Interviewer: What surface does this antibody Fv cover on its target, a DUF3168 domain-containing protein from Actinomycetes?

The target sequence is: MPVLAAWPPAARIVGAVVDDVGTVVGETGTDLLVLLQGGQRVIRVRRIGGTDDRVTDIARIDVRVYAVDLSNAEVGSESVRQCLLSGPVATAHGVLDRAETEVGPQEVPSPDPENYRVVSATYRVSVRRR

The starting Fv is: VH: QVQLQESGPGLVKPSETLSLTCTVSGFSVNNHNLHWVRQAPGKGLEWLGVIQITEKTFYNTPFTSRLTISVDTSKNQFSLKLSSVTAADTAVYYCARDKTLYFDHWGQGTLVTVSS VL: EIVLTQSPDFQSVTPKEKVTITCRASQSVGRYLHWYQQKPDQSPKLLIKHISELQSGIPSRFSGSGSGTDFTLTINSLEAEDAATYYCQQINKGSWTFGQGTKLEIK

This is the structural model for those sequences.
Amino acid sequence: MPVLAAWPPAARIVGAVVDDVGTVVGETGTDLLVLLQGGQRVIRVRRIGGTDDRVTDIARIDVRVYAVDLSNAEVGSESVRQCLLSGPVATAHGVLDRAETEVGPQEVPSPDPENYRVVSATYRVSVRRR
Amino acid sequence: QVQLQESGPGLVKPSETLSLTCTVSGFSVNNHNLHWVRQAPGKGLEWLGVIQITEKTFYNTPFTSRLTISVDTSKNQFSLKLSSVTAADTAVYYCARDKTLYFDHWGQGTLVTVSS
Amino acid sequence: EIVLTQSPDFQSVTPKEKVTITCRASQSVGRYLHWYQQKPDQSPKLLIKHISELQSGIPSRFSGSGSGTDFTLTINSLEAEDAATYYCQQINKGSWTFGQGTKLEIK
Repeated sequence: MPVLAAWPPAARIVGAVVDDVGTVVGETGTDLLVLLQGGQRVIRVRRIGGTDDRVTDIARIDVRVYAVDLSNAEVGSESVRQCLLSGPVATAHGVLDRAETEVGPQEVPSPDPENYRVVSATYRVSVRRR
Repeated sequence: QVQLQESGPGLVKPSETLSLTCTVSGFSVNNHNLHWVRQAPGKGLEWLGVIQITEKTFYNTPFTSRLTISVDTSKNQFSLKLSSVTAADTAVYYCARDKTLYFDHWGQGTLVTVSS
Repeated sequence: EIVLTQSPDFQSVTPKEKVTITCRASQSVGRYLHWYQQKPDQSPKLLIKHISELQSGIPSRFSGSGSGTDFTLTINSLEAEDAATYYCQQINKGSWTFGQGTKLEIK
């Protein structure tokens, strides 16, 4: 019995969709403070769970927006939200079929609040096999 | 789909102010730092300055007294004003988009000649 | 202020040869060193970002390397379309600097 192909990676699809809002980063090798002080927003996209209906991967995605001040982080997080809600969107990593806001943008604790602030939101994201 | 386009007068008289506008499409000026770079005929690239998404500006040292970069978010545009120009300011002027501290998209460039 | 000095200023090259262009910084620079290509009468185009990361759509014959003060752009098996001027660029503490350029011509 042949094994079904894996779904495209939902977190990478989300990263591609929101790429205009800021610098999307992986887990390591990030010069966070350098990027932020250079005037960039930084965006971290992580899959934190999800389910499927055997046809559609339904991923829970945490999106964190980092900026030097809270207002800019809030603007960035809302821009991410609108980019995701405006789907569907084709990307090099696959198609974002649909996104729903699970938890809207909210400030979360910053490890370094004197230098940057963090706004988080959670989305339910649907992706199909290609 | 990302595009930047410079516009403005091609001829400016000495001692006057050079004024250019960059109109962008495919992205919002609110999401990227935006730069001006120039190139005198037959010469290399010279960075002029940046306006960051916070609207904070940084200018290359020789231009700090003459250069103003500003943004108009309602028109999705940003602008350059360079005062007290001389023939040495004759150049092709480029606007450029900053992505992760590199320029990923450039405008076509517009030649500005400073001449009597 | 950091000065970037490229070598050579000009080189006449034969197709299919390997070409090496260097960029030397007056002080140690971080990983925000990039390479641009500019063909005659065109805007610059990004080739390599962050020292060695090839930009999407750029042929694999281009590569970058280096650290500290010494950086290199390499073109393996040069093609006629690679005739252009090449610039390195760095960012340090909000200051953006270009090298003076290296012009390649094809024989």

Designer: It covers helices and adjoining loops, where charged side chains flank a small hydrophobic patch and an exposed glycine turn. Every structure and binding effect here is computed, not measured. Numbering is sequential along each chain; HC and LC mark the binder's heavy and light chains, and unprefixed residues are the target's.

Interviewer: The first round is HC N30F, in CDR-H1, where the asparagine only grazes R41. Is it expected to enhance or reduce affinity?

Designer: It is expected to enhance it, and this becomes the working design. The HC F30 backbone hydrogen-bonds to R41, while HC Q52 loses its bond to the G38 backbone. A backbone bond needs no aromatic ring, so the contacts don't fully explain the gain.

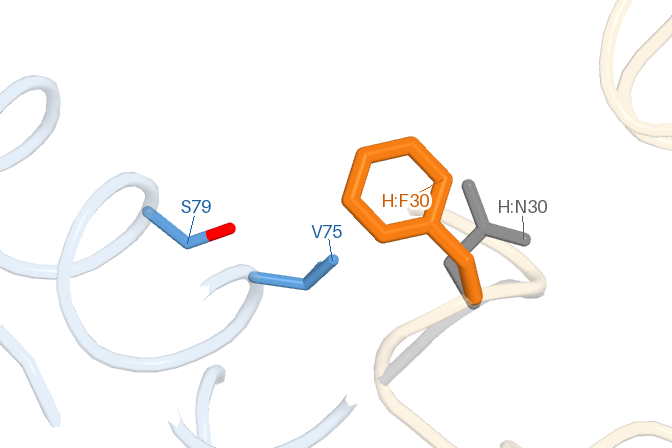
HC N30F near V75 and S79, with the old side chain gray, the new one orange and target residues blue. These views use one predicted model apiece and draw its polar contacts as dashes; a bond that most other predictions lack is treated as absent in the text.

Interviewer: HC T54, in CDR-H2, brushes V68, D69 and N72. Is binding lower or higher after HC T54V?

Designer: Lower, in the prediction. Valine rests against N72 and a few contacts form elsewhere, but HC R97 loses its salt bridge to D20 and HC T100 its backbone bond to Q40. Those losses may outweigh the gains.

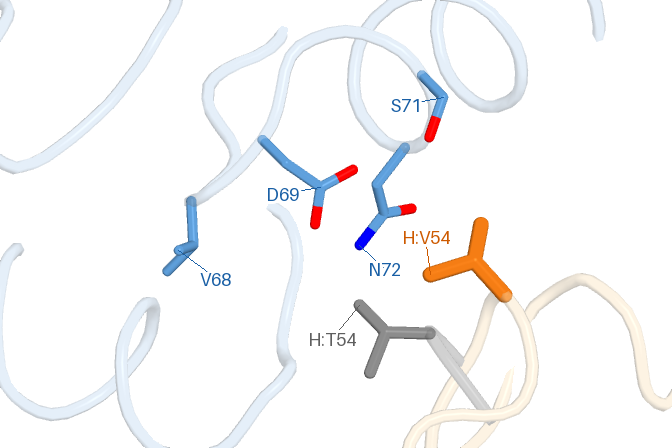
HC T54V with V68, D69, S71 and N72.

Interviewer: LC R31, in CDR-L1, forms a salt bridge with D31. Would LC R31D bind more weakly or more strongly than the working design?

Designer: More weakly, by prediction. Two negative side chains now sit close together, probably turning attraction into repulsion.

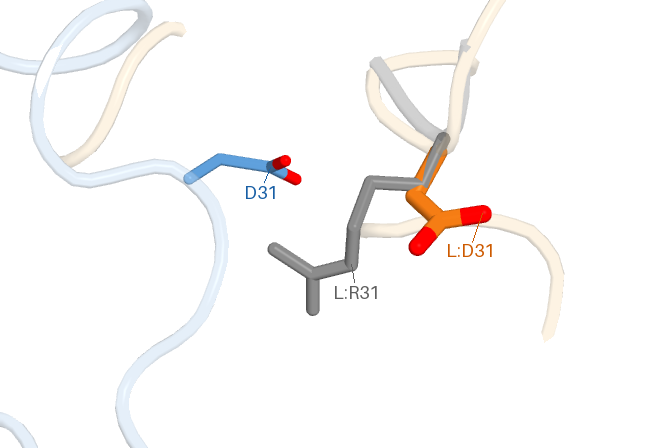
LC R31D beside the target's D31.

Interviewer: LC I91, in CDR-L3, has no lasting contact with the target. Which way does LC I91Y shift affinity?

Designer: Upward; predicted affinity rises, and the substitution joins the working design. Tyrosine lies against G38, and HC Q52 regains its bond to that residue's backbone. Glycine leaves its backbone exposed, which plausibly suits a flat ring.

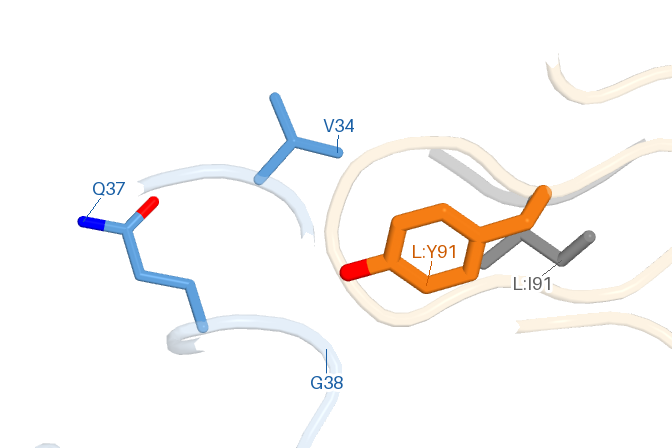
LC I91Y with V34, Q37 and G38.

Interviewer: Next come HC K99N and LC R31S together. The CDR-H3 lysine pairs with D19 and bonds to the D19 and G22 backbones; the arginine, in this model, bonds to the G29 backbone. Keep or drop?

Designer: Drop them; predicted binding suffers badly. Asparagine only skims T23 and Q40, and serine holds no stable contact. Losing the lysine's network probably matters, but this round cannot separate the two substitutions.

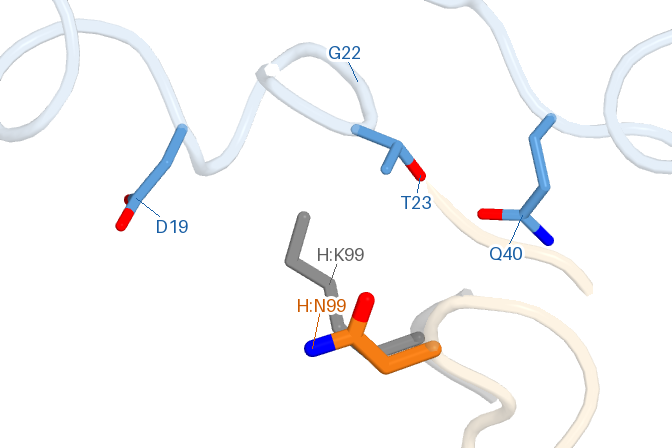
HC K99N with D19, G22, T23 and Q40.

Interviewer: HC N31 hydrogen-bonds to R41, while HC Q52 bonds to the G38 backbone and touches G39. Should HC N31H with HC Q52Y enhance or reduce affinity?

Designer: The pair is expected to enhance it, and both enter the working design. Histidine retains the R41 bond and leans on D20 and V21, though HC H32 stops packing against D20. Tyrosine covers G38 and G39 and bonds to the Q37 backbone. Both rings seem to add packing while still hydrogen-bonding, but neither earns the credit alone.

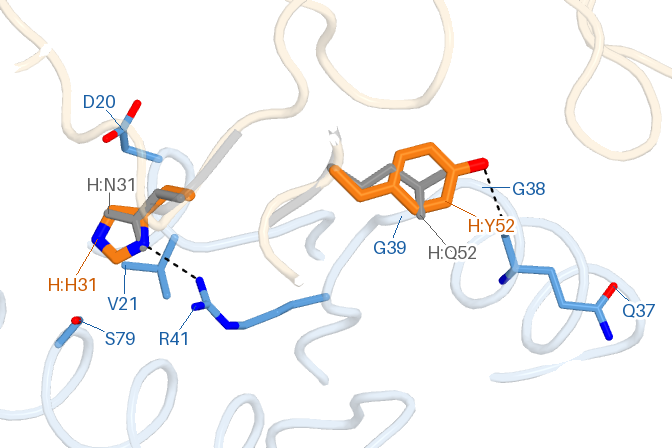
HC N31H and HC Q52Y with D20, V21, Q37, G38, G39 and R41.

Interviewer: HC I53 nestles against R41 and N72, and LC R31 pairs with D31. Is binding lower or higher after HC I53T plus LC R31Y?

Designer: Lower, as modelled. Threonine hydrogen-bonds to N72, which HC T54 now also touches, but tyrosine finds no steady partner. The cost could come from the lost packing, the lost salt bridge or both.

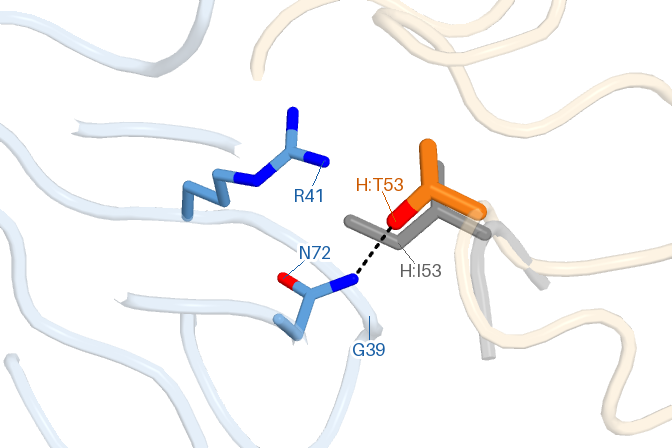
HC I53T with G39, R41 and N72.

Interviewer: HC T100 touches and hydrogen-bonds to T23, and its backbone bonds to Q40. Would HC T100S bind more weakly or more strongly?

Designer: Probably neither; the predictions are roughly equal, so threonine stays. Serine preserves those contacts, although HC H31 eases off D20. Threonine's methyl group appears dispensable.

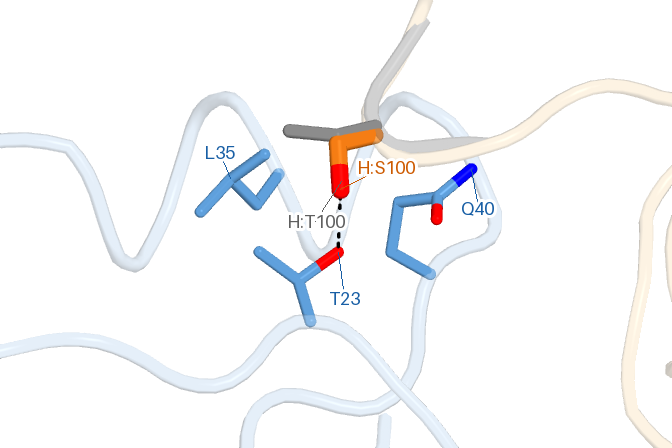
HC T100S with T23, L35 and Q40.

Interviewer: HC F30 bonds to R41 through its backbone, while HC H31 bonds to R41 and contacts D20 and V21. Predict the direction for HC F30S with HC H31N.

Designer: Downward; computed affinity drops. Both bonds to R41 survive, but the packing against D20 and V21 goes. That suggests one or both rings contribute something beyond hydrogen bonding.

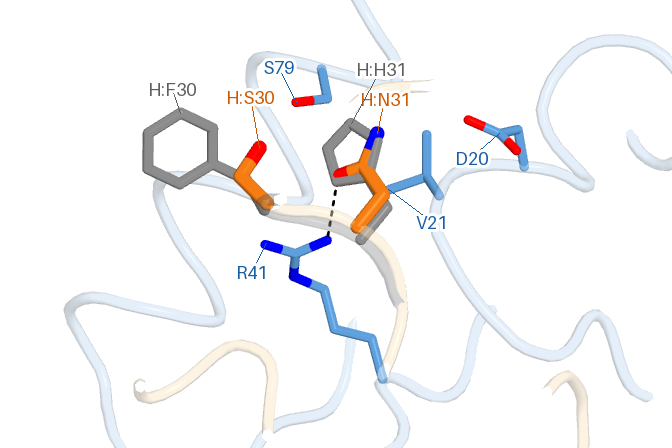
HC F30S and HC H31N with D20, V21, R41 and S79.

Interviewer: HC N33, in CDR-H1, bonds to the G38 backbone and sits against G39. Would you keep HC N33Y?

Designer: Drop it; predicted binding falls sharply. Tyrosine still touches G39 and bonds to N72, but gives up the G38 bond. Its neighbors gain some bonds, yet HC H31 loses its bond to R41, HC H32 its bond to the D20 backbone, and HC I53 its packing against R41. The ring may be too bulky here.

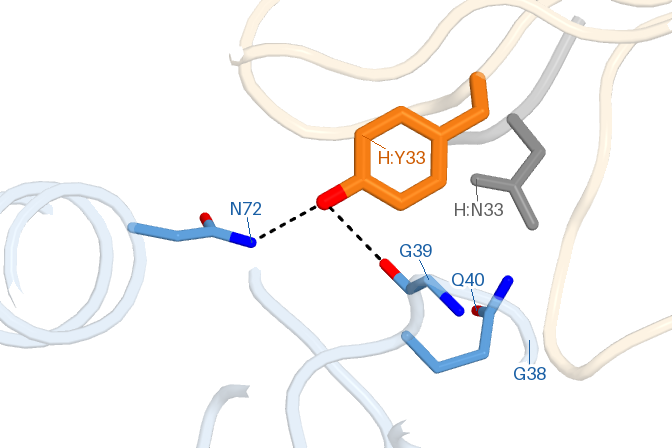
HC N33Y with G38, G39, Q40 and N72.

Interviewer: HC R97, in CDR-H3, forms a salt bridge with D20. LC Y32, in CDR-L1, bonds to D31 and covers D31, V34 and L35. Is HC R97H with LC Y32V enhancing or reducing?

Designer: It is expected to reduce affinity greatly. The variant cannot be placed reliably on the target, so its contacts are unknown. The shorter side chains might forfeit both the salt bridge and the hydrophobic cover.

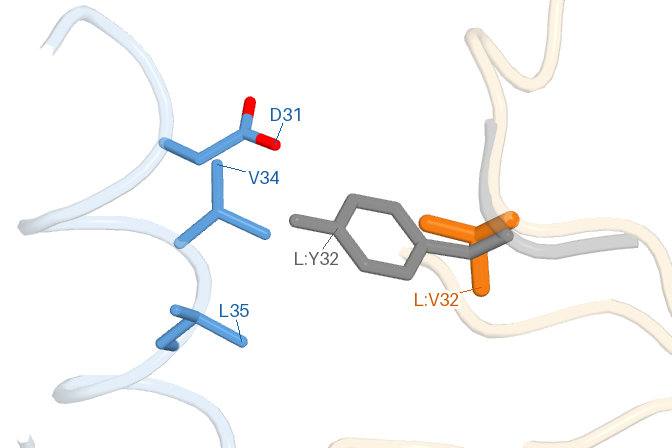
LC Y32V, overlaid on the working design's pose, with D31, V34 and L35.

Interviewer: HC L101, in CDR-H3, fits against L35, G38 and Q40. Is binding lower or higher after HC L101V?

Designer: Lower, the model says. Valine hardly reaches G38 and Q40, while HC K99 loses its G22 bond and LC Y32 its packing against D31. Valine is hydrophobic too, but apparently too short.

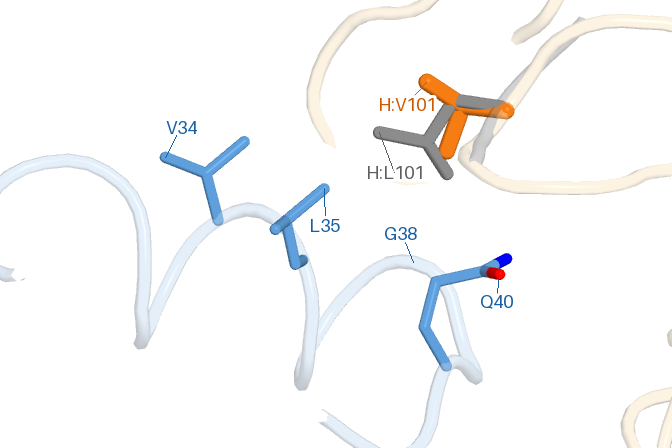
HC L101V with V34, L35, G38 and Q40.

Interviewer: Back to HC N33, at G38 and G39. Would HC N33S bind more weakly or more strongly?

Designer: Far more weakly, by prediction, with no trustworthy pose to read contacts from. Since both larger and smaller replacements fare badly, asparagine's reach to the G38 backbone may be what matters.

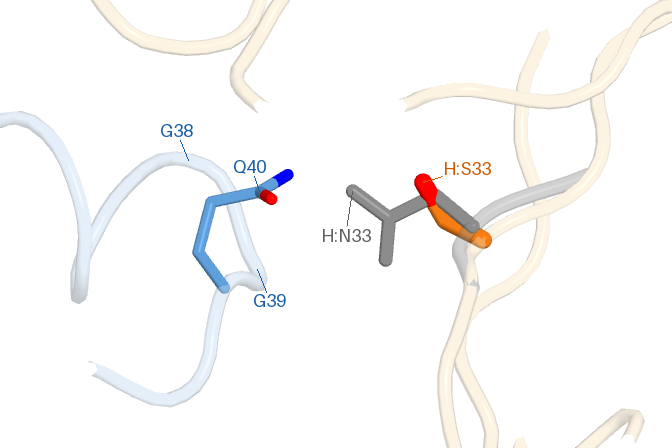
HC N33S, overlaid on the working design's pose, with G38, G39 and Q40.

Interviewer: HC K99 holds the D19 side chain and the D19 and G22 backbones. Which way does HC K99W move affinity?

Designer: Steeply downward, as computed. Tryptophan lies on G22 without those polar contacts, while HC T100 loses its T23 bond and HC L101 its Q40 contact. This acidic edge seems to need lysine's flexible, charged tip.

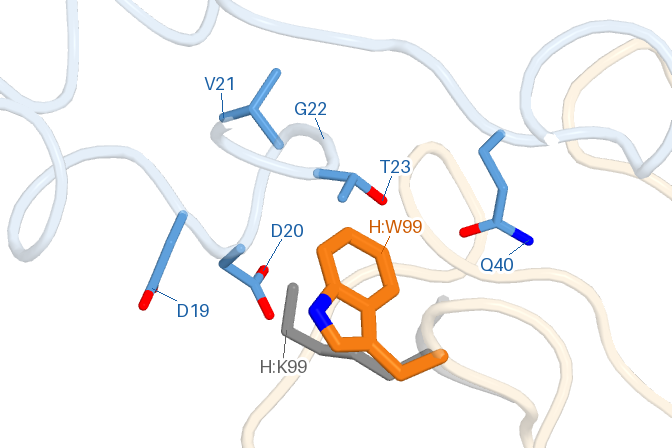
HC K99W with D19, D20, V21, G22, T23 and Q40.

Interviewer: HC I53E replaces the isoleucine resting against R41 and N72. Keep or drop?

Designer: Drop it; modelled binding suffers greatly. Yet glutamate packs against R41, forms a salt bridge with it and bonds to N72, so the contacts don't explain the result. Stripping water from the charge may cost more than those bonds repay.

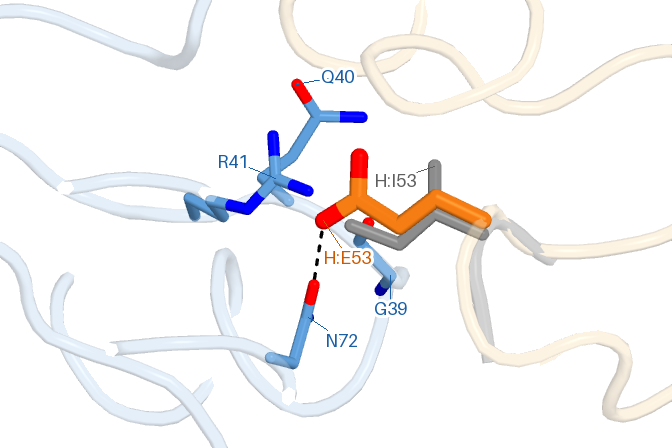
HC I53E with G39, Q40, R41 and N72.

Interviewer: And HC I53R, at that same contact with R41 and N72: enhancing or reducing?

Designer: Expected to be strongly reducing. Arginine bonds to the G39 backbone and lies against R41, putting like charges together. HC F30 gains contact with V75 but loses its R41 bond, and HC L101 leaves Q40. Repulsion may contribute, but with either charge faring badly, a preference for nonpolar packing is the likelier lesson.

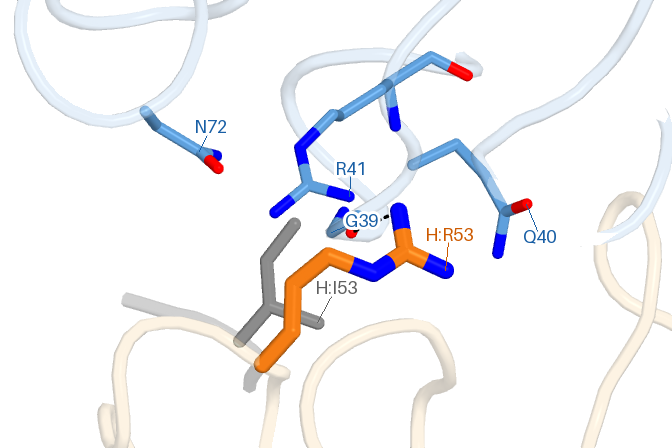
HC I53R with G39, Q40, R41 and N72.

Interviewer: Which design comes out best overall?

Designer: The one carrying HC N30F, HC N31H, HC Q52Y and LC I91Y. It is predicted to bind far better than the start, with a confidently modelled interface.

Its sequence is: VH: QVQLQESGPGLVKPSETLSLTCTVSGFSVFHHNLHWVRQAPGKGLEWLGVIYITEKTFYNTPFTSRLTISVDTSKNQFSLKLSSVTAADTAVYYCARDKTLYFDHWGQGTLVTVSS VL: EIVLTQSPDFQSVTPKEKVTITCRASQSVGRYLHWYQQKPDQSPKLLIKHISELQSGIPSRFSGSGSGTDFTLTINSLEAEDAATYYCQQYNKGSWTFGQGTKLEIK

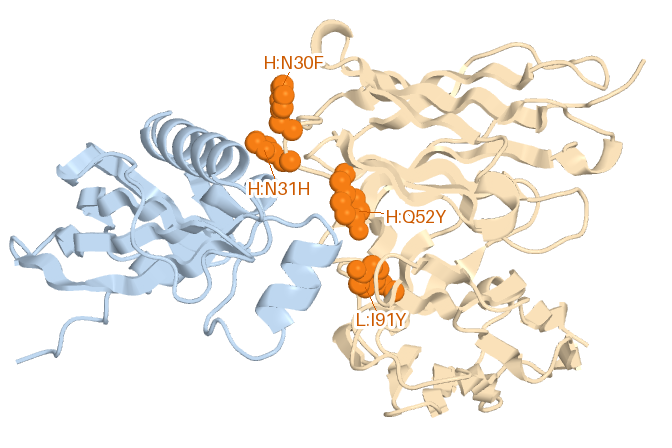
The final complex, with the target pale blue, the binder pale orange and side chains that differ from the start as orange spheres.

Interviewer: So what does this target want from a binder?

Designer: The predictions favor positive partners for its aspartates: HC K99 for D19, LC R31 for D31 and, on less direct evidence, HC R97 for D20. At the G38 and G39 turn, they favor the compact amide of HC N33, with aromatic cover from LC Y91 and HC Y52. Around V34 and L35, LC Y32 and the full length of HC L101 supply packing.

Near R41, they favor nonpolar HC I53 and the rings of HC F30 and HC H31, although the gain from HC H31 cannot be separated from that of HC Y52. Either threonine or serine serves at HC position 100, facing T23.

They disfavor an acid facing D31, either charge at HC position 53, valine at HC position 54, resizing HC N33, shortening HC L101 and trading the charge of HC K99 for bulk. A new hydrogen bond or salt bridge does not by itself promise better predicted binding.